# An antibody Fv against a Bacillales tRNA methyltransferase

The surface covered by this antibody is mostly helical. One side carries charged residues and faces the heavy chain, while the other displays phenylalanines and isoleucines to the light chain. It belongs to a tRNA methyltransferase from Bacillales, and the sequence shown may be just one domain of the enzyme.

Target: MKIFENIINHKINTITTDELLKYAKQFHIKITRQQAHDIANYLHGSNINIFDHSGRKTVIKEIAKIAGPETAKELNKLFVQFTK

Starting Fv: VH: EVQLQESGPSLVKPSQTLSLTCSVTGDSDDYDFWSWIRKFPGNKLEYMGYINDEGNTYYHPSLKSRISITRDTSKNQHYLQLSSVTTEDTATYYCANIVLDYWGEGTLVTVSA VL: DIVLTQSPATLSVTPGDSVSLSCRASQSVFRILHWYQQKSHESPRLLIKYASILESGIPSRFSGSGSGTDFTLSINSVETEDFGMYFCQQDLGLPYTFGGGTKLEIK

Modelled complex:
Amino acid sequence: MKIFENIINHKINTITTDELLKYAKQFHIKITRQQAHDIANYLHGSNINIFDHSGRKTVIKEIAKIAGPETAKELNKLFVQFTK
Amino acid sequence: EVQLQESGPSLVKPSQTLSLTCSVTGDSDDYDFWSWIRKFPGNKLEYMGYINDEGNTYYHPSLKSRISITRDTSKNQHYLQLSSVTTEDTATYYCANIVLDYWGEGTLVTVSA
Amino acid sequence: DIVLTQSPATLSVTPGDSVSLSCRASQSVFRILHWYQQKSHESPRLLIKYASILESGIPSRFSGSGSGTDFTLSINSVETEDFGMYFCQQDLGLPYTFGGGTKLEIK
């Protein structure tokens, strides 16, 4: 269990701009390349644990500043696919 | 709705460069990323690489010394070049979008002396 | 590279049978696995994304399950148009990779 959580957290914290755009397209989430770049850069430096409620809440708040609250909620659904 | 169509020669001699064109028509809401995939005899599929909306590319490591993917956005086309081909490059070549939910019809390229 | 191993290689069935196709990954891909159908002389068609999400326009007799390393595509009551090749594809990391396929054929 903890080994899988570390692998998922690593993937989220190292996601590239191109990967984020691709995954957003698969979930029909419209983001610009600049927004994806800013989100990926934020995630890269954040050392987030998406299995931790407070860490995840902070991430969604920061994404909402970059791309808006509705886009942030939709991107959270994408993160959930990594955790199942 | 997007349609993709591959075109190019169906026969290439060993050591030559395989060159294919993908023509894109229809309404593209995608981020303008385009992929090339090939299917070998025996049904083995290989993801070859993509070109993104900025013209930057990803290439499969085993092909990196021989592959080039380029684009001409004014023509809604992107291109595959594979140099120094051998008979092992005989395959059906597909272009697709990055999420791989729209594929071209595919074109068989045979590498034979 | 993440290797995807599909079994069986060939599955012979009669229309109306229900079937399951297996895909096993060499390392966890979580739920980031997709299923494609390819009929003779056609391009691949996306059926299932993220292990279990049915693509728009795909009949409800198709379903997917699994996570981690073990995945299943199920077809409830096979119809004659379902015969062909089925491939799984992992989308976790580059290079994206495909399974070797399962041929669904008429008995």

Nothing here was assayed: all structures and effects on binding are a model's predictions. Antibody residues carry H: or L: for the heavy or light chain and are numbered sequentially along each. Target residues have no prefix, so H28 is a target histidine.

At the outset, CDR-H1 and CDR-H2 meet D18, L21 and R33, while CDR-H3 lies along K22, K25 and Q26. CDR-L1 covers F4, I7, I8 and F82, CDR-L2 reaches Q26 and F27, and CDR-L3 engages K11, K22 and Y23. Each candidate is made from and compared with the working design, the best so far.

## 1. H:F33K

With H:F33K in CDR-H1, predicted affinity falls sharply. The phenylalanine packs against D18 and L21, whereas lysine leaves L21 and bonds to the backbone of D18. Hydrogen bonds from H:Y50 to D18 and from the L:D91 backbone to K22 also disappear. A positive charge beside an aspartate looks attractive, but apparently cannot repay the lost nonpolar packing. H:F33 stays.

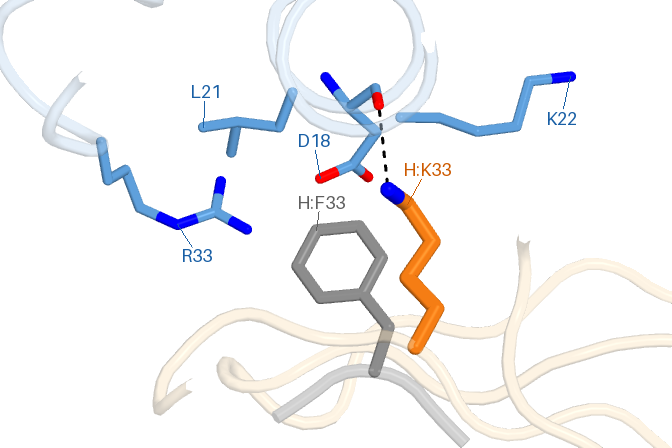
H:F33K near D18, L21, K22 and R33, with the old side chain in gray, the new in orange and target residues in blue. Each close-up shows one of several predicted models, with close polar atoms joined by dashes; the description keeps to bonds found in a majority of the models.

## 2. L:Y96D

The CDR-L3 mutation L:Y96D ranks lower and is dropped. Tyrosine both rests against K22 and hydrogen-bonds to it, while aspartate hardly reaches it. The charges are complementary, but the side chain is probably too short to use them.

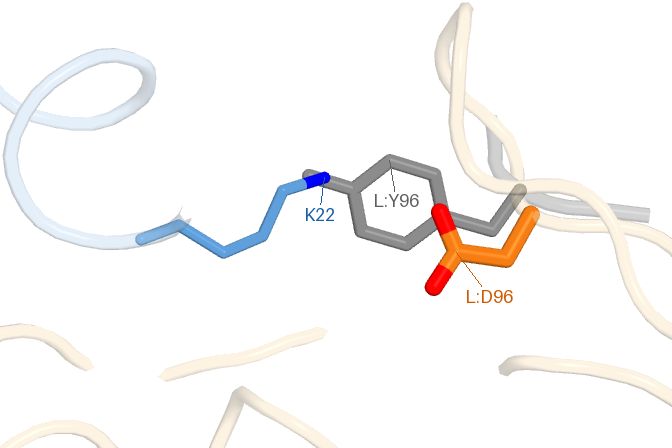
L:Y96D beside K22.

## 3. H:E54D/H:I98W

Combining H:E54D in CDR-H2 with H:I98W in CDR-H3 gives a candidate predicted to bind more weakly. The shorter acid keeps its salt bridge to R33, and tryptophan spreads from K22 onto D18 and L21. Across the interface, however, L:R31 leaves K84 and L:Y50 leaves Q81. The large ring may shift the Fv, though the effects cannot be separated. Neither mutation is kept.

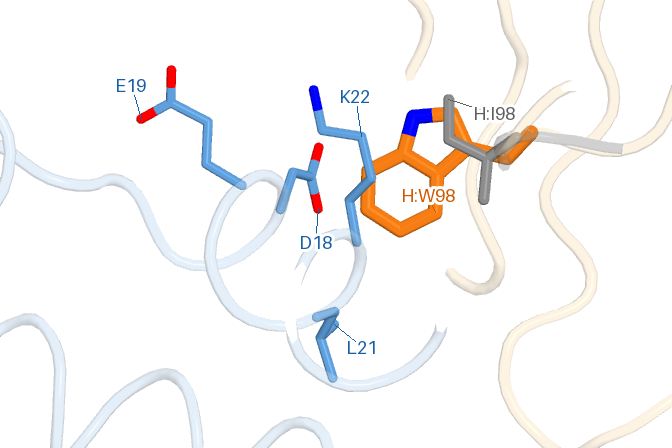
H:I98W with D18, E19, L21 and K22.

## 4. H:V99F

H:V99F, in CDR-H3, makes the Fv less likely to bind, by the model. Phenylalanine adds K22 to valine's contacts with K25 and Q26. Meanwhile L:D91 loses hydrogen bonds to K22 and Q26, and L:Y50 slips off Q81. The extra bulk seems to crowd the light chain's polar contacts, and valine remains.

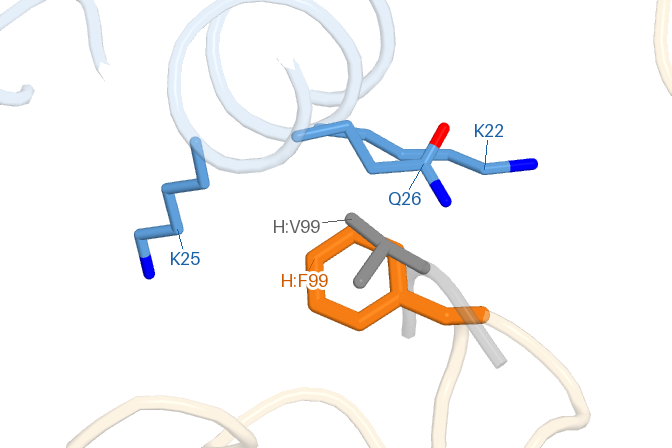
H:V99F with K22, K25 and Q26.

## 5. L:G93N

Predicted affinity rises with L:G93N in CDR-L3. Glycine has no lasting contact with the target, but asparagine hydrogen-bonds to K11. An amide oxygen suits a lysine's ammonium group, and this one is added without sacrificing an existing contact, which may explain the gain. L:N93 enters the working design.

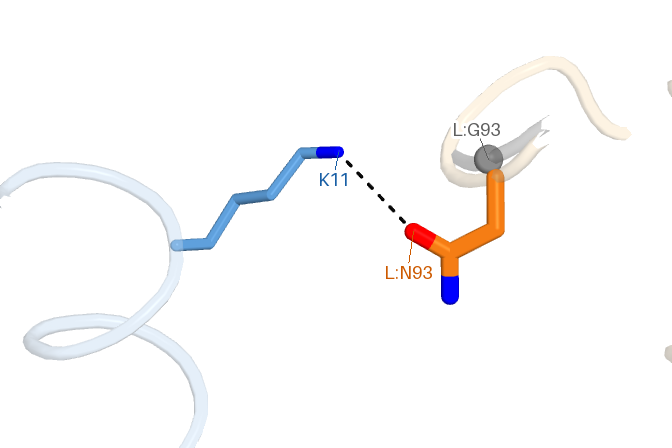
L:G93N beside K11.

## 6. H:F33D

An acid in CDR-H1, H:F33D, ranks lower and is discarded. Aspartate gives up the packing on D18 and L21 and sits close to the negative charge of D18. It forms a salt bridge with R33, but H:E54 loses its own. Since both charges fare poorly here, the position probably needs nonpolar surface.

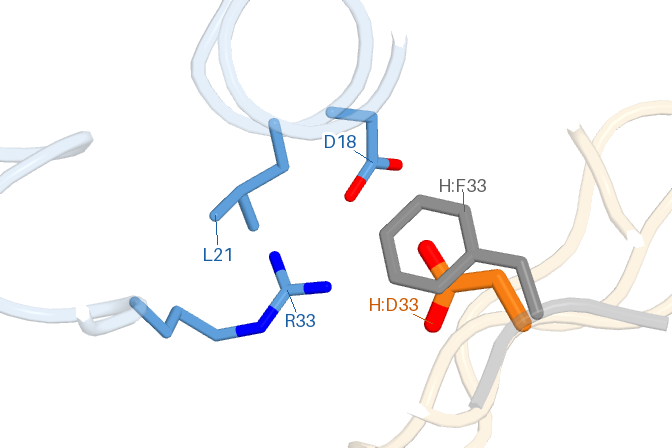
H:F33D among D18, L21 and R33.

## 7. L:S28M/L:Y96E

L:S28M in CDR-L1 and L:Y96E in CDR-L3 together leave predicted affinity about level. Methionine lies against F4, as serine does. Glutamate, longer than the aspartate tried earlier, turns tyrosine's packing on K22 into a salt bridge. However, L:D91 stops packing on K22 and L:N93 releases K11. Gains and losses may cancel, and the working design is unchanged.

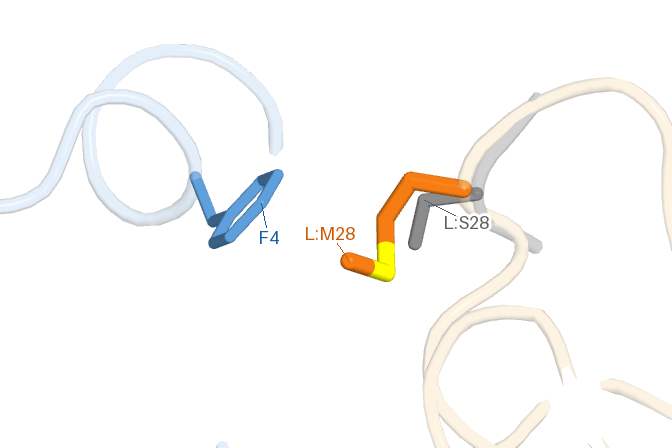
L:S28M beside F4.

## 8. H:N52Q

H:N52Q, in CDR-H2, is predicted to bind far more weakly and is set aside. Asparagine sits against D18 and hydrogen-bonds to it. With glutamine, the model cannot place the Fv reliably, so the new contacts are unknown. The amide is the same but one methylene farther out, which suggests a strict limit on length.

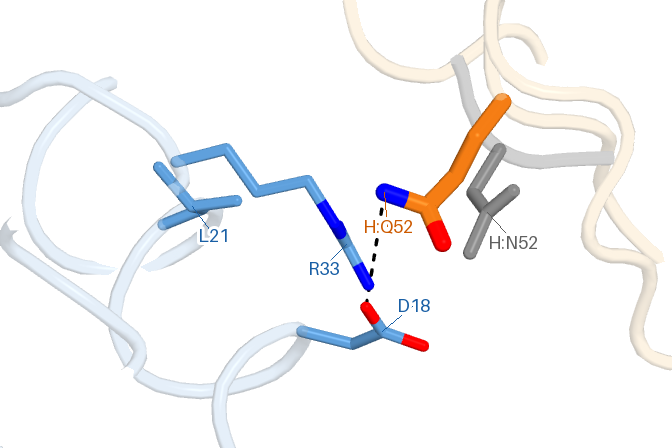
H:N52Q near D18, L21 and R33.

## 9. L:I32R

The CDR-L1 mutation L:I32R ranks far lower. Isoleucine gives F82 a compact hydrophobic partner, whereas the arginine variant has no trustworthy binding arrangement. A long, charged side chain is plausibly hard to bury between that ring and the nearby K22. L:I32 is retained.

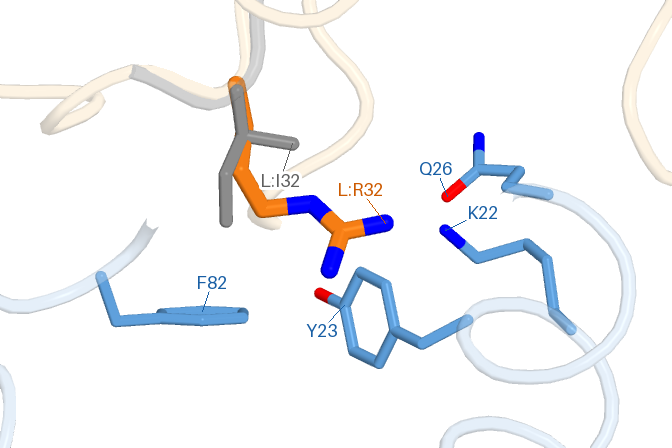
L:I32R laid onto the earlier design's pose, with K22, Y23, Q26 and F82.

## 10. H:F33R/L:R31E

With H:F33R in CDR-H1 and L:R31E in CDR-L1, the Fv is much less likely to bind, by the model. The original residues pack on D18 and L21, and on K84, respectively. The candidate's position on the target is too uncertain to read contacts from. The result fits the earlier trouble with charge at H:33, but says little about L:E31 alone. Both are dropped.

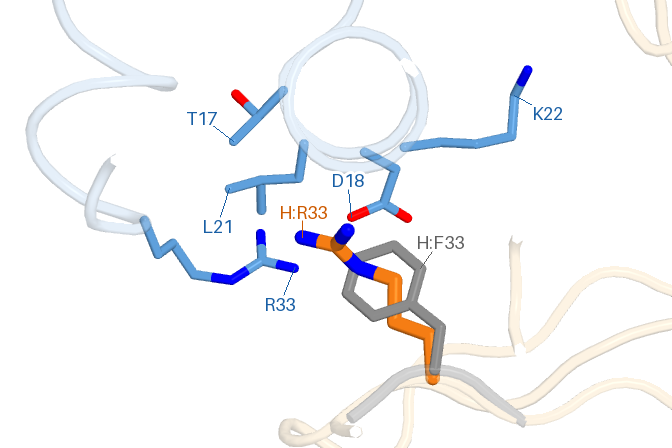
H:F33R laid onto the earlier design's pose, with T17, D18, L21, K22 and R33.

## 11. H:V99A/L:S28M

Pairing H:V99A in CDR-H3 with L:S28M in CDR-L1 gives a design predicted to bind more tightly. Alanine keeps valine's contact with K25 but withdraws from Q26, methionine takes serine's place against F4, and L:Y50 now reaches L78. A smaller H:99 may let the light chain settle closer, consistent with the cost of phenylalanine there. Neither mutation is tested alone, so they share the credit, and both join the working design.

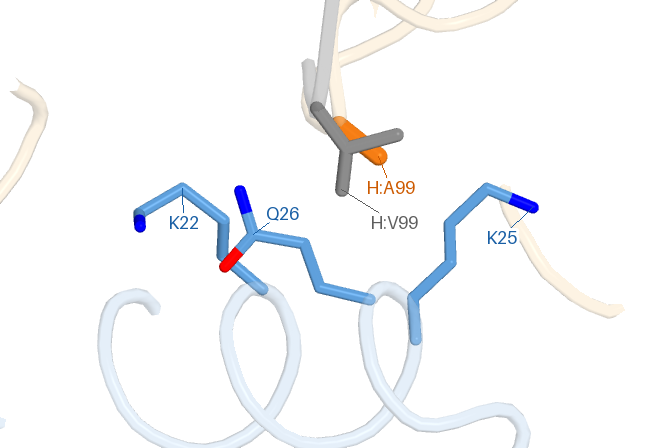
H:V99A with K22, K25 and Q26.

## 12. H:F33I/L:F30L

H:F33I/L:F30L, in CDR-H1 and CDR-L1, ranks about the same and is not adopted. Isoleucine preserves the packing on D18 and L21, suggesting that H:33 needs hydrophobicity more than a ring. Leucine keeps I7 and I8 but exchanges F82 for F4. L:M28 gains I7, while L:R31 and L:Y50 lose contacts with Q81 and the L:L92 backbone loses its bond to Y23.

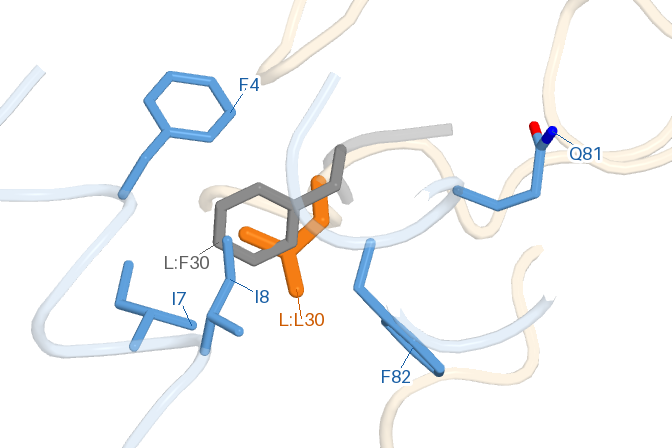
L:F30L with F4, I7, I8, Q81 and F82.

## 13. H:N52F/H:E54K

Predicted affinity falls steeply with the CDR-H2 pair H:N52F/H:E54K. Phenylalanine still touches D18 but cannot replace asparagine's hydrogen bond. Lysine abandons glutamate's salt bridge to R33 and finds no stable partner, as expected for a positive charge facing arginine. Either loss could dominate, and both mutations are rejected.

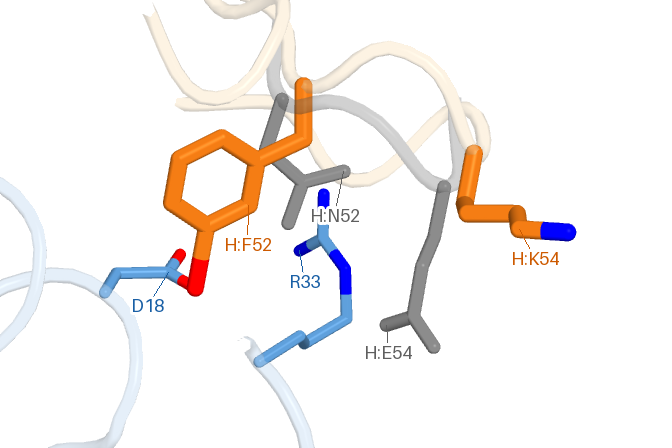
H:N52F/H:E54K with D18 and R33.

## 14. H:F33N/L:Y50T

The candidate carrying H:F33N in CDR-H1 and L:Y50T in CDR-L2 is predicted to bind more weakly. Asparagine loses L21 and only grazes D18 and R33. Tyrosine spans Q26, F27, L78 and Q81 and hydrogen-bonds to Q26, whereas threonine reaches only F27. Both sites lose packing, so the cost cannot be assigned to one. The aromatic residues stay.

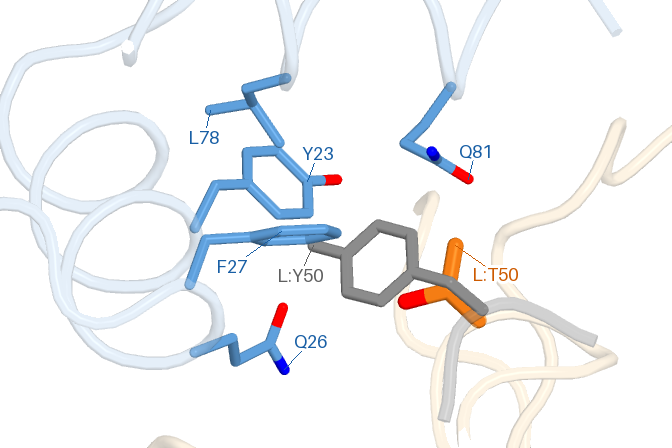
L:Y50T with Y23, Q26, F27, L78 and Q81.

## 15. H:Y31R/H:D101L

H:Y31R in CDR-H1 and H:D101L in CDR-H3 leave the Fv about as likely to bind, by the model. Tyrosine, which rests on K25 in the working design, gives way to an arginine near the like charge of R33. Leucine brushes K25 and H28, where aspartate has no regular contact, and H:I98 gains K25. Small gains may offset the repulsion. The pair is not carried forward.

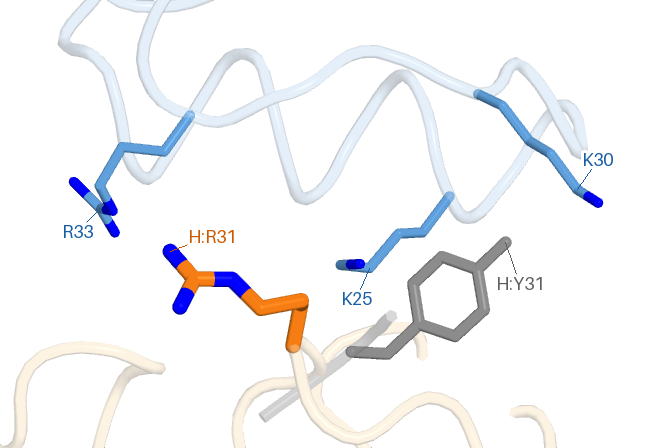
H:Y31R near K25, K30 and R33.

## 16. H:Y50S

Predicted affinity hardly moves with H:Y50S in CDR-H2. Tyrosine hydrogen-bonds to D18, while serine no longer engages the target. That bond appears dispensable, perhaps because H:N52 also serves D18. With nothing gained, the working design keeps tyrosine.

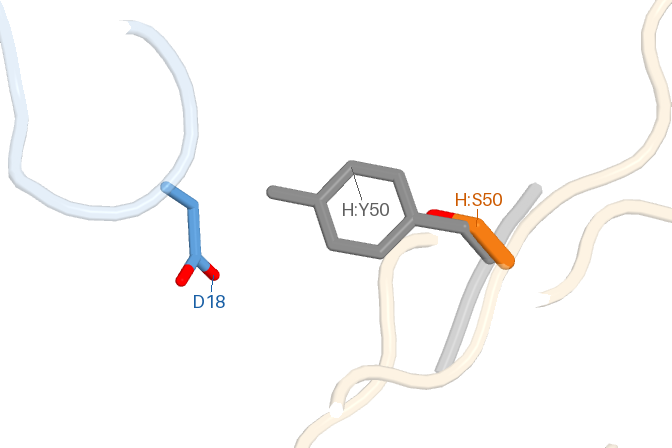
H:Y50S beside D18.

## 17. L:F30A/L:Y96E

L:F30A in CDR-L1, together with L:Y96E in CDR-L3, ranks higher. Phenylalanine covers I7, I8 and F82, while alanine touches F4 and F82. L:R31 now makes a backbone-to-backbone hydrogen bond with Q81, L:I32 packs on Q81, and L:L92 reaches I8. Removing the ring may let CDR-L1 lie closer to the target.

Glutamate only skims K22, where tyrosine packs, so a new salt bridge does not explain the gain. The L:D91 backbone bond to K22 is lost, as are the L:L92 packing and L:N93 bond at K11. Neither mutation is isolated, and both enter the working design.

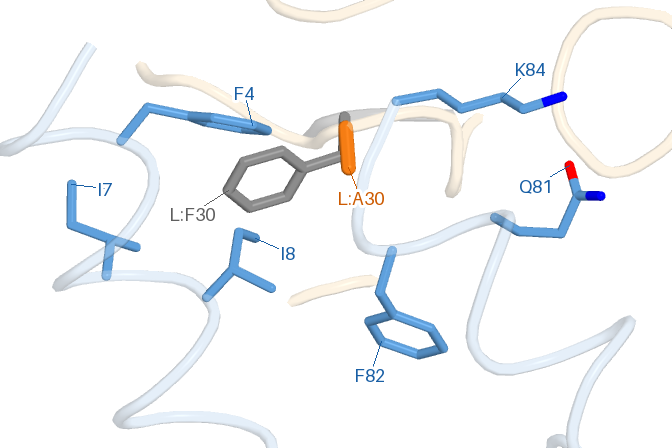
L:F30A with F4, I7, I8, Q81, F82 and K84.

## 18. H:D29L

H:D29L, in CDR-H1, is predicted to bind about as tightly as the working design. Aspartate's salt bridge to K25 gives way to a glancing leucine contact. The bridge evidently adds little, as is common for ion pairs exposed to water. H:D29 remains.

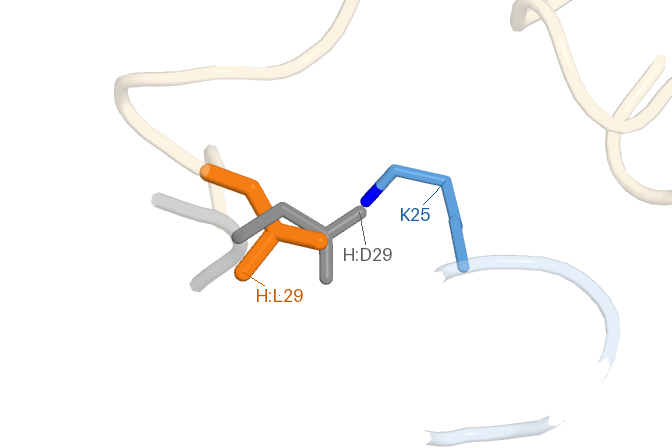
H:D29L beside K25.

## The final design

Candidate 17 is the best overall and ranks far higher than the starting Fv. It carries H:V99A, L:S28M, L:F30A, L:G93N and L:Y96E, and the model is confident of its interface.

Final Fv: VH: EVQLQESGPSLVKPSQTLSLTCSVTGDSDDYDFWSWIRKFPGNKLEYMGYINDEGNTYYHPSLKSRISITRDTSKNQHYLQLSSVTTEDTATYYCANIALDYWGEGTLVTVSA VL: DIVLTQSPATLSVTPGDSVSLSCRASQMVARILHWYQQKSHESPRLLIKYASILESGIPSRFSGSGSGTDFTLSINSVETEDFGMYFCQQDLNLPETFGGGTKLEIK

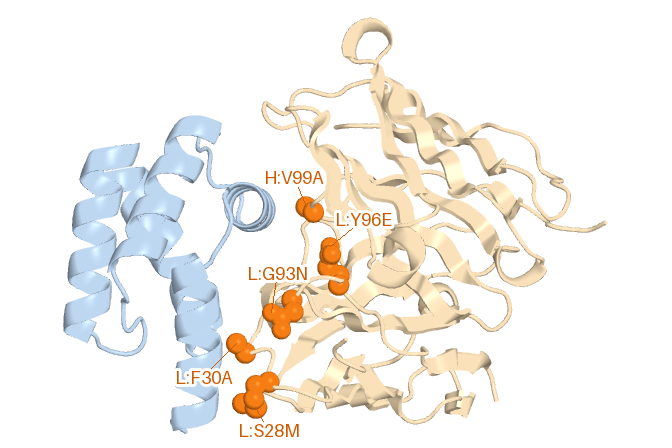
The final complex, with the target in pale blue, the binder in pale orange and side chains that differ from the start as orange spheres.

## What the target wants

On the heavy-chain side, the predictions favor a hydrophobic H:33 against D18 and L21, either phenylalanine or possibly isoleucine. They also favor the short amide of H:N52 at D18, and acids at H:53 and H:54 facing R33. The polar contacts of H:Y50 and H:D29 appear optional.

On the light-chain side, the favored design puts nonpolar L:M28, L:I32 and L:L92 on the patch formed by F4, I8 and F82. L:R31 meets Q81, the broad ring of L:Y50 spans Q26, F27 and L78, and L:D91 engages K22, Y23 and Q26. Asparagine at L:93 helps when introduced, although its bond to K11 does not persist. Alanines at H:99 and L:30, each adopted with a partner mutation, seem to give neighboring residues room to approach.

The predictions argue against charge at H:33, arginine at L:32, a larger residue at H:52, aspartate at L:96 and large rings at H:99 and perhaps H:98. On this surface, a side chain that touches more of the target or offers an opposite charge can still lower predicted affinity if it disturbs the fit around it.